The target was UreE, a urease accessory protein from an unclassified Planococcus, or possibly one domain of it. The site spanned a helical stretch near its N-terminus, the neighbouring strands and nearby loops.

Target sequence: MIIEKVVTNIEEMDKTEIGKRHIEKVYLESAYLVKRIQRVKTDHGNELGIRLKEARDLVAGDVLFMDDKNMIVIDVLSDDLIVISPRSINEMGNIAHQLGNRHLPAQFEGDDMLVQYDYLVEELLQEMGIPFKREDRKVKKAFRHIGHSHE

Starting nanobody: EVQLQASGGGFVQPGGSLRLSCAASGAISSSDAMGWFRQAPGKEREFVSAIREVFIELHYYADSVKGRFTISRDNSKNTVYLQMNSLRAEDTATYYCAWRRGTVNFDGDTYWGQGTQVTVSS

The predicted pose of the binder on its target:
Amino acid sequence: MIIEKVVTNIEEMDKTEIGKRHIEKVYLESAYLVKRIQRVKTDHGNELGIRLKEARDLVAGDVLFMDDKNMIVIDVLSDDLIVISPRSINEMGNIAHQLGNRHLPAQFEGDDMLVQYDYLVEELLQEMGIPFKREDRKVKKAFRHIGHSHE
Amino acid sequence: EVQLQASGGGFVQPGGSLRLSCAASGAISSSDAMGWFRQAPGKEREFVSAIREVFIELHYYADSVKGRFTISRDNSKNTVYLQMNSLRAEDTATYYCAWRRGTVNFDGDTYWGQGTQVTVSS
């Protein structure tokens, strides 16, 4: 089976419509969400090819296949994250600039900055006195590296 | 094979609270549904609540229990909980834990636990 488009996302569906269907999952590391062309395996052992015609990343919860009885849905494996909670715009600006100069990919949720765990980043945050915590979290979108502009 | 062990029933006065637990063993997928049904004497077994995970956690409730009951899951223990608040006499029933592969359509392929009694009376 070759998947050429994402049908919808689970977060856009009525939960009743989700509940009546049997679900298979494709578990991906978050880094693989950017791969529009890949061979994957469901948790039921079924192999399928993804070859998206649209220029977009996969997103956690994307529905790859749906009929009246069945769905195939992308789930994401957790990342080991540092969640940075700067106390001011000046602190956010400072840490974002420093990590950006190191070409570290980041995501932002509200007033928080998220990066993948790196002990050198942890040490930097401790030295700067910026509040942070380490946690496992499923991200919805991939961390995109700044230097990876070749597609 | 799935096996279910329900516990936490008891006697409680109207307005009181109880917490039911259901531990599952066997081959369990996160997309499988776990939930609760109840059966009062002389009545048919009726749906109460269900939970499943499809990237996000989905919760289902019968209209008669919305706002009073909360279903939750401990992902590390394959255990679901039913927190029952503001209990009423009509909540008196034997409560059964249920598991269904891949859907919340609890049909003839549903696995059932042994019941736990909940009695609400003054």
């Amino acid at each position: 089976m070759i998947i050429e488009k994402v049908v919808t996302n689970i977060e856009e569906m009525d939960k009743t419509e989700i509940g009546k269907r049997h679900i298979e999952k494709v578990y991906l590391e978050s880094a693989y969400l950017v791969k529009r062309i890949q061979r994957v395996k469901t948790d039921h052992g079924n192999e399928l090819g993804i070859r998206l015609k649209e220029a977009r990343d996969l997103v956690a919860g994307d529905v790859l296949f749906m009929d009246d009885k069945n769905m195939i849905v992308i789930d994401v494996l957790s990342d080991d994250l540092i969640v940075i909670s700067p106390r001011s715009i000046n602190e956010m600006g400072n840490i974002a600039h420093q990590l950006g100069n190191r070409h570290l990919p980041a995501q932002f949720e509200g007033d928080d900055m998220l990066v993948q765990y790196d002990y050198l980043v942890e040490e930097l945050l401790q030295e700067m006195g910026i509040p942070f915590k380490r946690e496992d979290r499923k991200v919805k979108k991939a961390f995109r590296h700044i230097g990876h502009s070749h597609e | 094979e799935v096996q279910l062990q329900a516990s936490g029933g008891g006697f409680v006065q109207p307005g009181g609270s109880l917490r039911l637990s259901c531990a599952a063993s066997g081959a369990i997928s996160s997309s499988d549904a776990m939930g609760w049904f109840r059966q009062a004497p002389g009545k048919e077994r009726e749906f109460v609540s269900a939970i499943r995970e499809v990237f996000i956690e989905l919760h289902y409730y019968a209209d008669s229990v919305k706002g009073r009951f909360t279903i939750s899951r401990d992902n590390s223990k394959n255990t679901v909980y039913l927190q029952m608040n503001s209990l009423r006499a009509e909540d008196t029933a034997t409560y059964y834990c249920a598991w269904r592969r891949g859907t919340v359509n609890f049909d003839g392929d549903t696995y059932w636990g042994q019941g736990t009694q909940v009695t609400v009376s003054s």

Numbering runs sequentially along each chain, without an antibody scheme. All structures and effects here were computed, and none was measured by experiment.

The first design put leucine in place of the binder's Arg52 and Phe55 (CDR2), and serine in place of Gly102 (CDR3). On the target, Arg52 had touched Ile23, Phe55 had covered Ala60, Gly61, Asp75, Val76 and Lys140, and Gly102 had paired backbones with Ile23. With these changes adopted, the binder was predicted to bind far more tightly, and all were kept. Leu52 made no lasting contact, and Leu55 touched target Ile10, Ala60 and Gly61. Ser102 added hydrogen bonds to target His44 and the Ile23 backbone, a plausible but unisolated source of the gain.

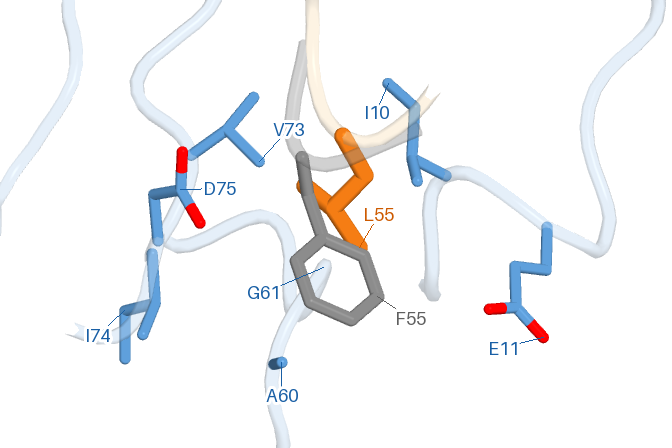
Leucine (orange, new) in place of Phe55 (gray, old), near target Ile10, Ala60 and Gly61 (blue). These views use one predicted model apiece and draw its polar contacts as dashes; the description keeps to bonds found in a majority of the models.

Next came phenylalanine in place of Leu55, threonine in place of Ser102, and proline in place of Val104, whose backbone had bonded to target Gly19. The predicted binding call was a loss. Phe55 reached target Val76 and Lys140, but CDR3 gave up bonds to target Gly19, Arg21, Ile23 and His44. Proline has no backbone NH to donate, which may have contributed.

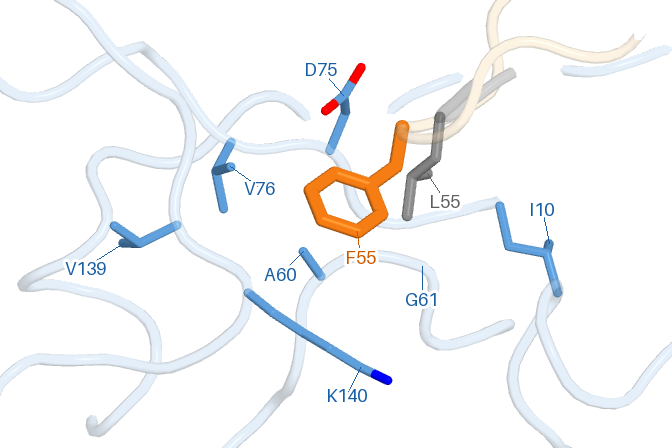
Phenylalanine in place of Leu55, near target Ala60, Gly61 and Val76.

Another design had arginine in place of Val54, histidine in place of Arg101 and threonine in place of Ser102. Val54 had rested on target Ile10 and Ile23, and Arg101 on target His44. It showed sharply reduced predicted binding against the best design so far. No reliable pose emerged, but a long, charged arginine probably suited those isoleucines poorly.

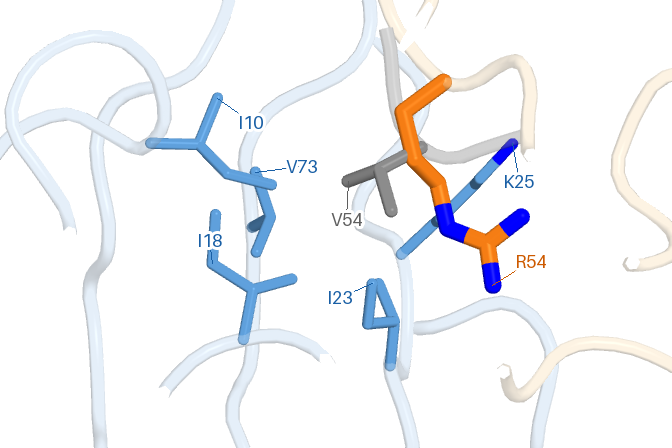
Arginine in place of Val54, near target Ile10, Ile23 and Val73.

Valine then went in place of Leu58, which had touched target Lys15 and Ile18, and asparagine in place of Val104, at target Gly19. Introducing them greatly lowered predicted affinity. The binder shifted, Val58 kept only Ile18, and Asn104 moved to target His22 and Ile23. Weaker anchoring along the helix was a possible cause.

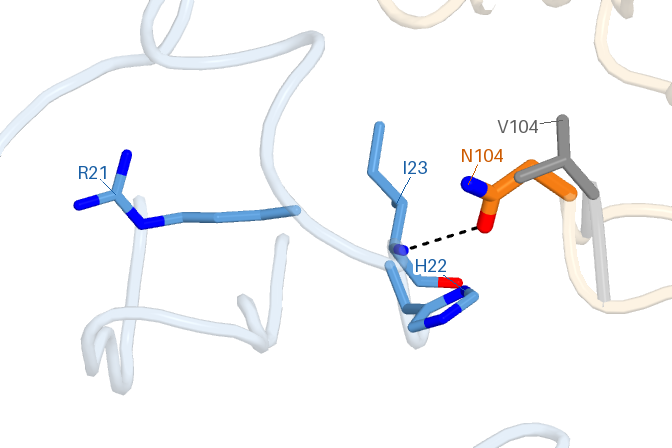
Asparagine in place of Val104, with the old binder overlaid on the new pose, near target His22 and Ile23.

The following design had threonine in place of Ile28, a CDR1 residue without stable contacts, and phenylalanine in place of Leu55, beside target Ile10, Ala60 and Gly61. The binder was predicted to bind more tightly, and both changes stayed. Thr28 remained off the interface, while Phe55 spread over target Ala60, Gly61, Asp75, Val76, Lys138 and Lys140, and binder Glu53 gained a salt bridge to Lys138. The broad ring probably helped, suggesting that its earlier loss came from the accompanying CDR3 changes.

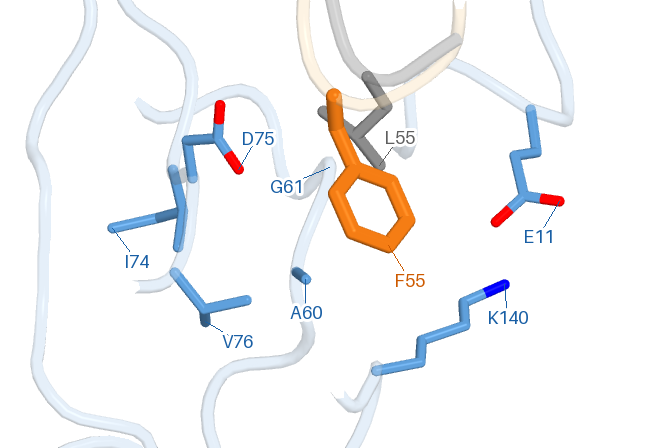
Phenylalanine in place of Leu55, near target Gly61, Asp75 and Lys140.

Then came aspartate in place of Ser31, glycine in place of Val54 and histidine in place of Phe55. Ser31 had touched target Lys25, Val54 target Ile10 and Val73, and Phe55 the patch just described. The computed call was a large loss. No convincing complex formed, perhaps because CDR2 had shed so much hydrophobic surface.

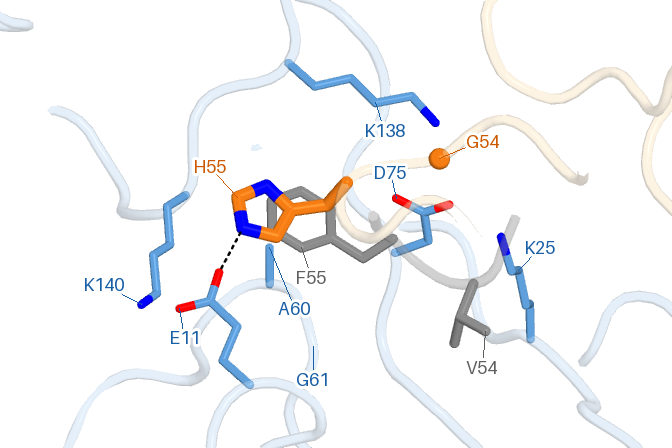
Histidine in place of Phe55 and glycine in place of Val54, near target Lys25, Ala60 and Gly61.

Isoleucine went in place of Leu52, which had only grazed target Ile23, and glutamate in place of Ser102, which had bonded to target Ile23 and His44. This variant showed improved predicted binding and became the best design so far. Ile52 made no stable contact. Glu102 kept the Ile23 backbone pairing and both leaned on and bonded to His44, while binder Ser31 gained bonds to target Lys25 and Tyr27. Glutamate's reach may have outweighed repulsion from nearby target Asp43.

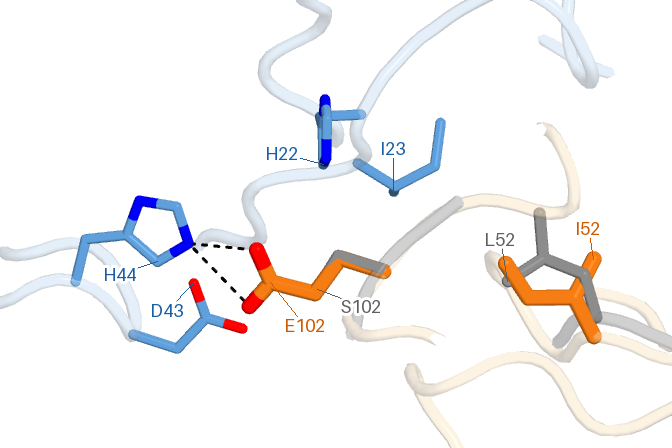
Glutamate in place of Ser102 and isoleucine in place of Leu52, near target Ile23, Asp43 and His44.

Next were valine in place of Arg101, which had brushed target His22, and isoleucine in place of Thr103, which had touched His22 and bonded to the target's Arg21 backbone. Introducing them lowered predicted affinity steeply. Val101 held no contact, Ile103 touched only target Gly19, and bonds to target Lys25 and Tyr27 disappeared. Losing the threonine hydroxyl may have loosened the loop.

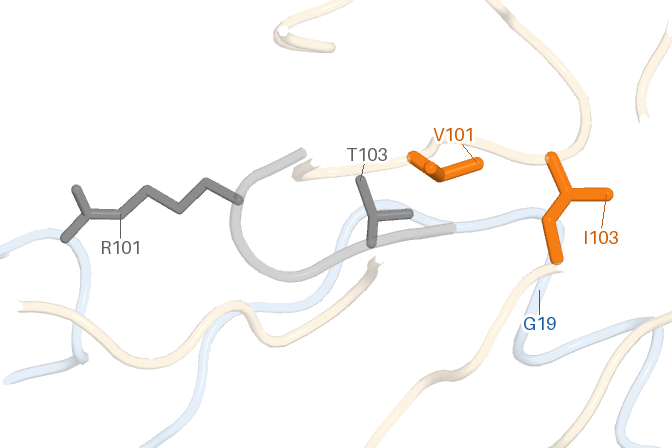
Isoleucine in place of Thr103 and valine in place of Arg101, with the old binder overlaid on the new pose, near target Gly19.

Glutamate was tried in place of Ser31, the partner of target Lys25 and Tyr27, with glutamine in place of Phe55, on the target's Ala60 patch. The binder was predicted to bind more loosely. Glu31 kept the Tyr27 bond but sat near like-charged target Asp43. Gln55 bonded to the target's Val76 backbone but left Lys140. Either the repulsion or the missing ring could have been responsible.

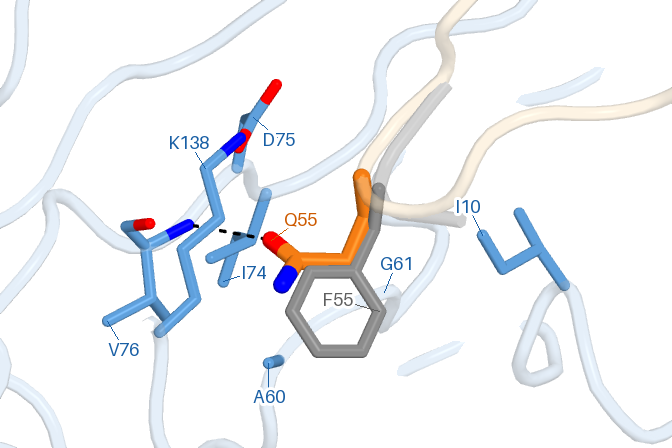
Glutamine in place of Phe55, near target Ala60, Asp75 and Val76.

Leucine then went in place of Ile56, which had rested on target Ile10 and Glu11, and isoleucine in place of Glu102, the partner of target His44. The predicted call was a heavy loss. There was no dependable pose, though an isoleucine side chain could not have supplied the His44 hydrogen bond.

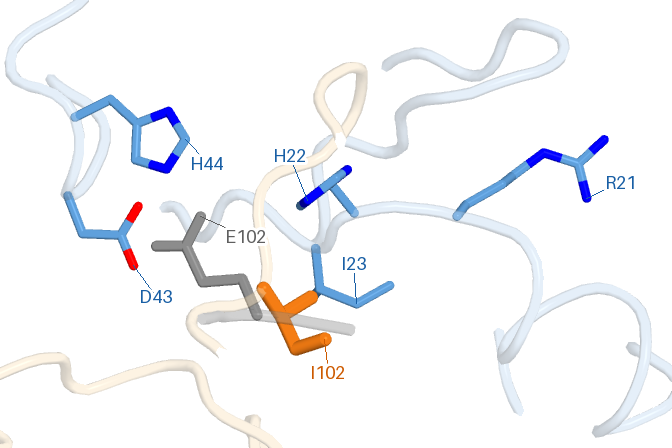
Isoleucine in place of Glu102, overlaid on the earlier pose, near target Ile23 and His44.

Another design had tryptophan in place of Glu53 and histidine in place of Val54. Both old backbones had bonded to target Lys25, with Glu53 also bridging to target Lys138 and Val54 nestling against target Ile10, Ile23 and Val73. It showed greatly reduced predicted binding. No trustworthy pose resulted, possibly because the rings crowded this spot and the salt bridge was gone.

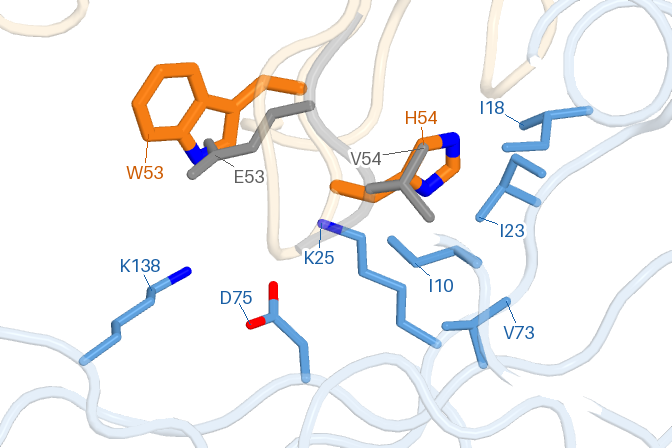
Tryptophan in place of Glu53 and histidine in place of Val54, overlaid on the earlier pose, near target Ile23, Lys25 and Lys138.

Tryptophan went in place of Phe55, on the target's Ala60 patch, and glutamine in place of Asn105, which had skimmed target Gly19 and Lys20. Introducing them left predicted affinity about the same, and neither was kept. Trp55 covered much the same patch and bonded to target Glu11, while Gln105 bonded to the target's Lys20 backbone. The larger ring apparently fitted, but the new bonds brought no net gain.

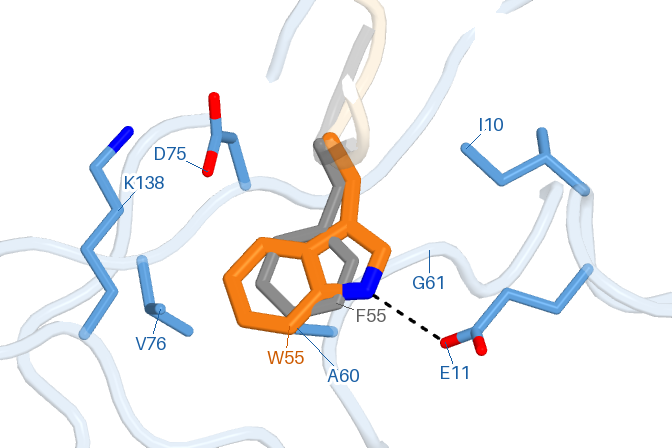
Tryptophan in place of Phe55, near target Glu11, Ala60 and Val76.

Tyrosine was tried in place of both Ser31 and Glu102, which had bonded to target Lys25 and Tyr27, and to target Ile23 and His44, respectively. The binder was predicted to bind far more loosely. The pose moved and neither tyrosine held a contact, suggesting that one or both were too bulky.

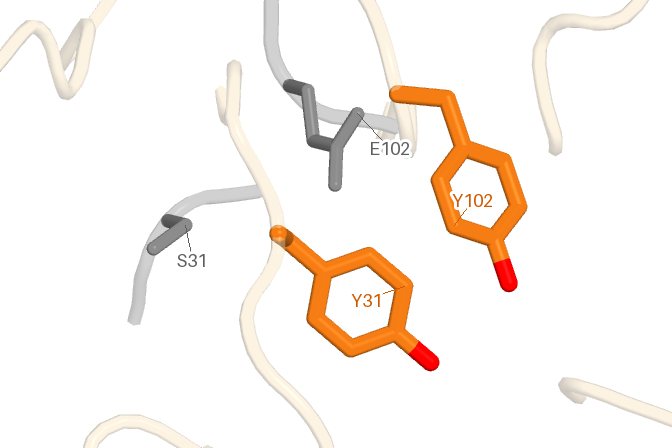
Tyrosine in place of Ser31 and Glu102, with the old binder overlaid on the new pose and no target residue close enough to draw.

Then came tyrosine in place of Glu53, the partner of target Lys138, and glutamate in place of Val54, among the target's isoleucines. The computed call was a large loss. No credible pose was found, and burying a charge against hydrophobic residues was one likely cost.

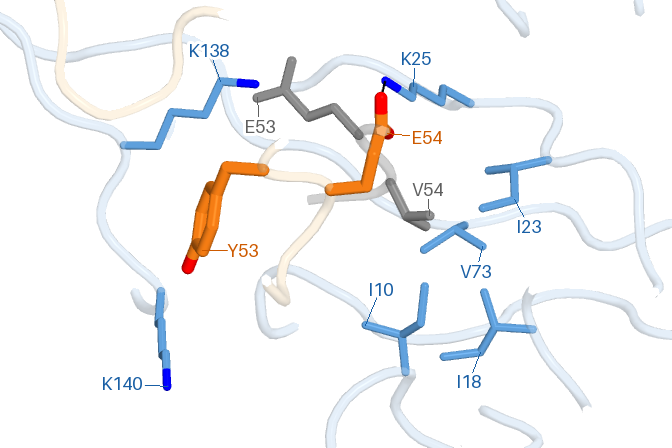
Tyrosine in place of Glu53 and glutamate in place of Val54, near target Ile23, Lys25 and Lys138.

Tyrosine in place of Glu53 was also combined with lysine in place of both Arg100 and Asn105, which had lightly touched target His22, and target Gly19 and Lys20, respectively. This variant showed much reduced predicted binding. Tyr53 kept its backbone bond to target Lys25 but lost the salt bridge, and neither lysine held a contact. Extra positive charge probably suited this lysine-rich surface poorly.

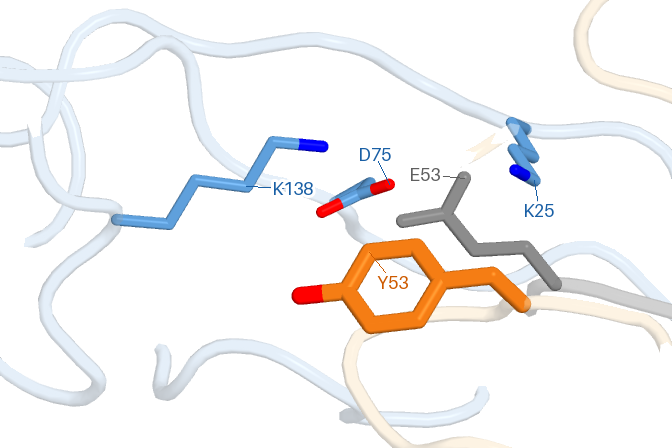
Tyrosine in place of Glu53, near target Lys25, Asp75 and Lys138.

Leucine went in place of Ile56, against target Ile10 and Glu11, with glycine in place of Arg100, at the edge of target His22. Introducing them lowered predicted affinity. Leu56 kept only Glu11, Gly100 made no stable contact, and binder Ser31 lost its bond to target Lys25. Isoleucine's branching may have fitted Ile10 better.

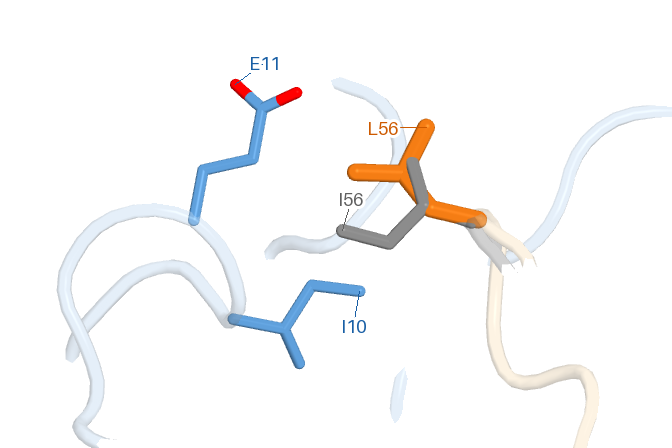
Leucine in place of Ile56, near target Ile10 and Glu11.

Tyrosine went in place of Val54 and aspartate in place of Phe55, which together had covered the target from Ile10 across to Asp75 and Val76. The binder was predicted to bind much more loosely. No reliable pose emerged. Tyrosine may have been too large, and aspartate may have been repelled by Asp75.

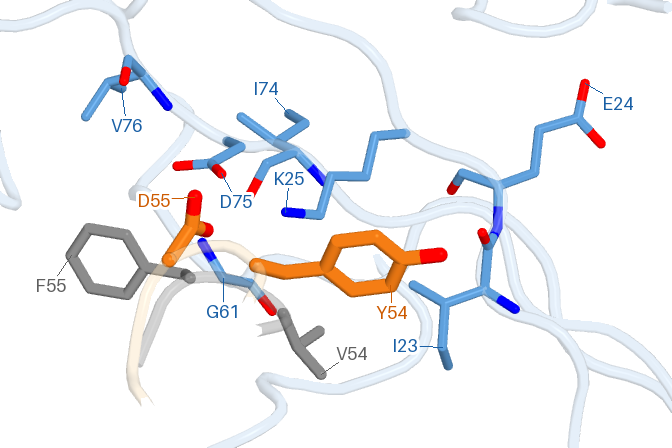
Tyrosine in place of Val54 and aspartate in place of Phe55, overlaid on the earlier pose, near target Ile23, Gly61 and Asp75.

The best design overall carried threonine in place of Ile28, isoleucine in place of Arg52 and glutamate in place of Gly102, with Phe55 restored. Its interface was confidently modelled, and it was predicted to bind far better than the starting nanobody.

Best design: EVQLQASGGGFVQPGGSLRLSCAASGATSSSDAMGWFRQAPGKEREFVSAIIEVFIELHYYADSVKGRFTISRDNSKNTVYLQMNSLRAEDTATYYCAWRRETVNFDGDTYWGQGTQVTVSS

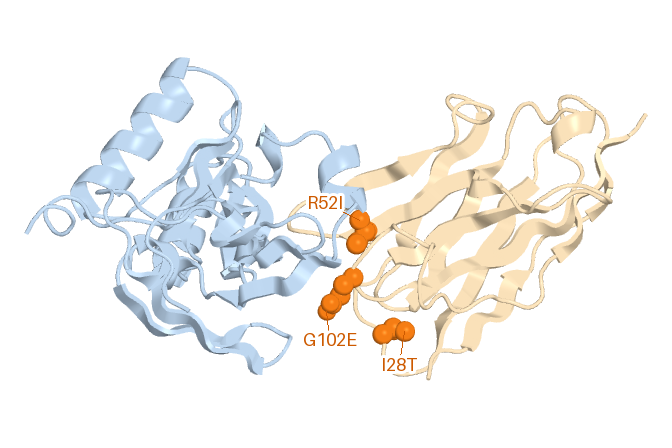
The final complex, with the target pale blue, the binder pale orange and side chains that differ from the start as orange spheres.

Because changes always came in groups, individual preferences remained inferences. The predictions favored a hydrophobic CDR2, with compact Val54 against target Ile10, Ile23 and Val73, an aromatic residue at 55 over target Ala60, Gly61 and Val76, and Ile56 and Leu58 on the helices. Binder His59 and Tyr60 held the target's backbone at Lys15 and Gly19. Around that core, the predictions favored small, polar Ser31 for target Lys25 and Tyr27, acidic Glu53 for target Lys138, glutamate or serine at 102 for target His44, Thr103 for the target's Arg21 backbone, and Val104 on target Gly19. They argued against charge, bulk or glycine at binder position 54, polar replacements for Phe55, tyrosine at 31 or 102, and giving up the Glu53 salt bridge or CDR3's hydrogen bonds.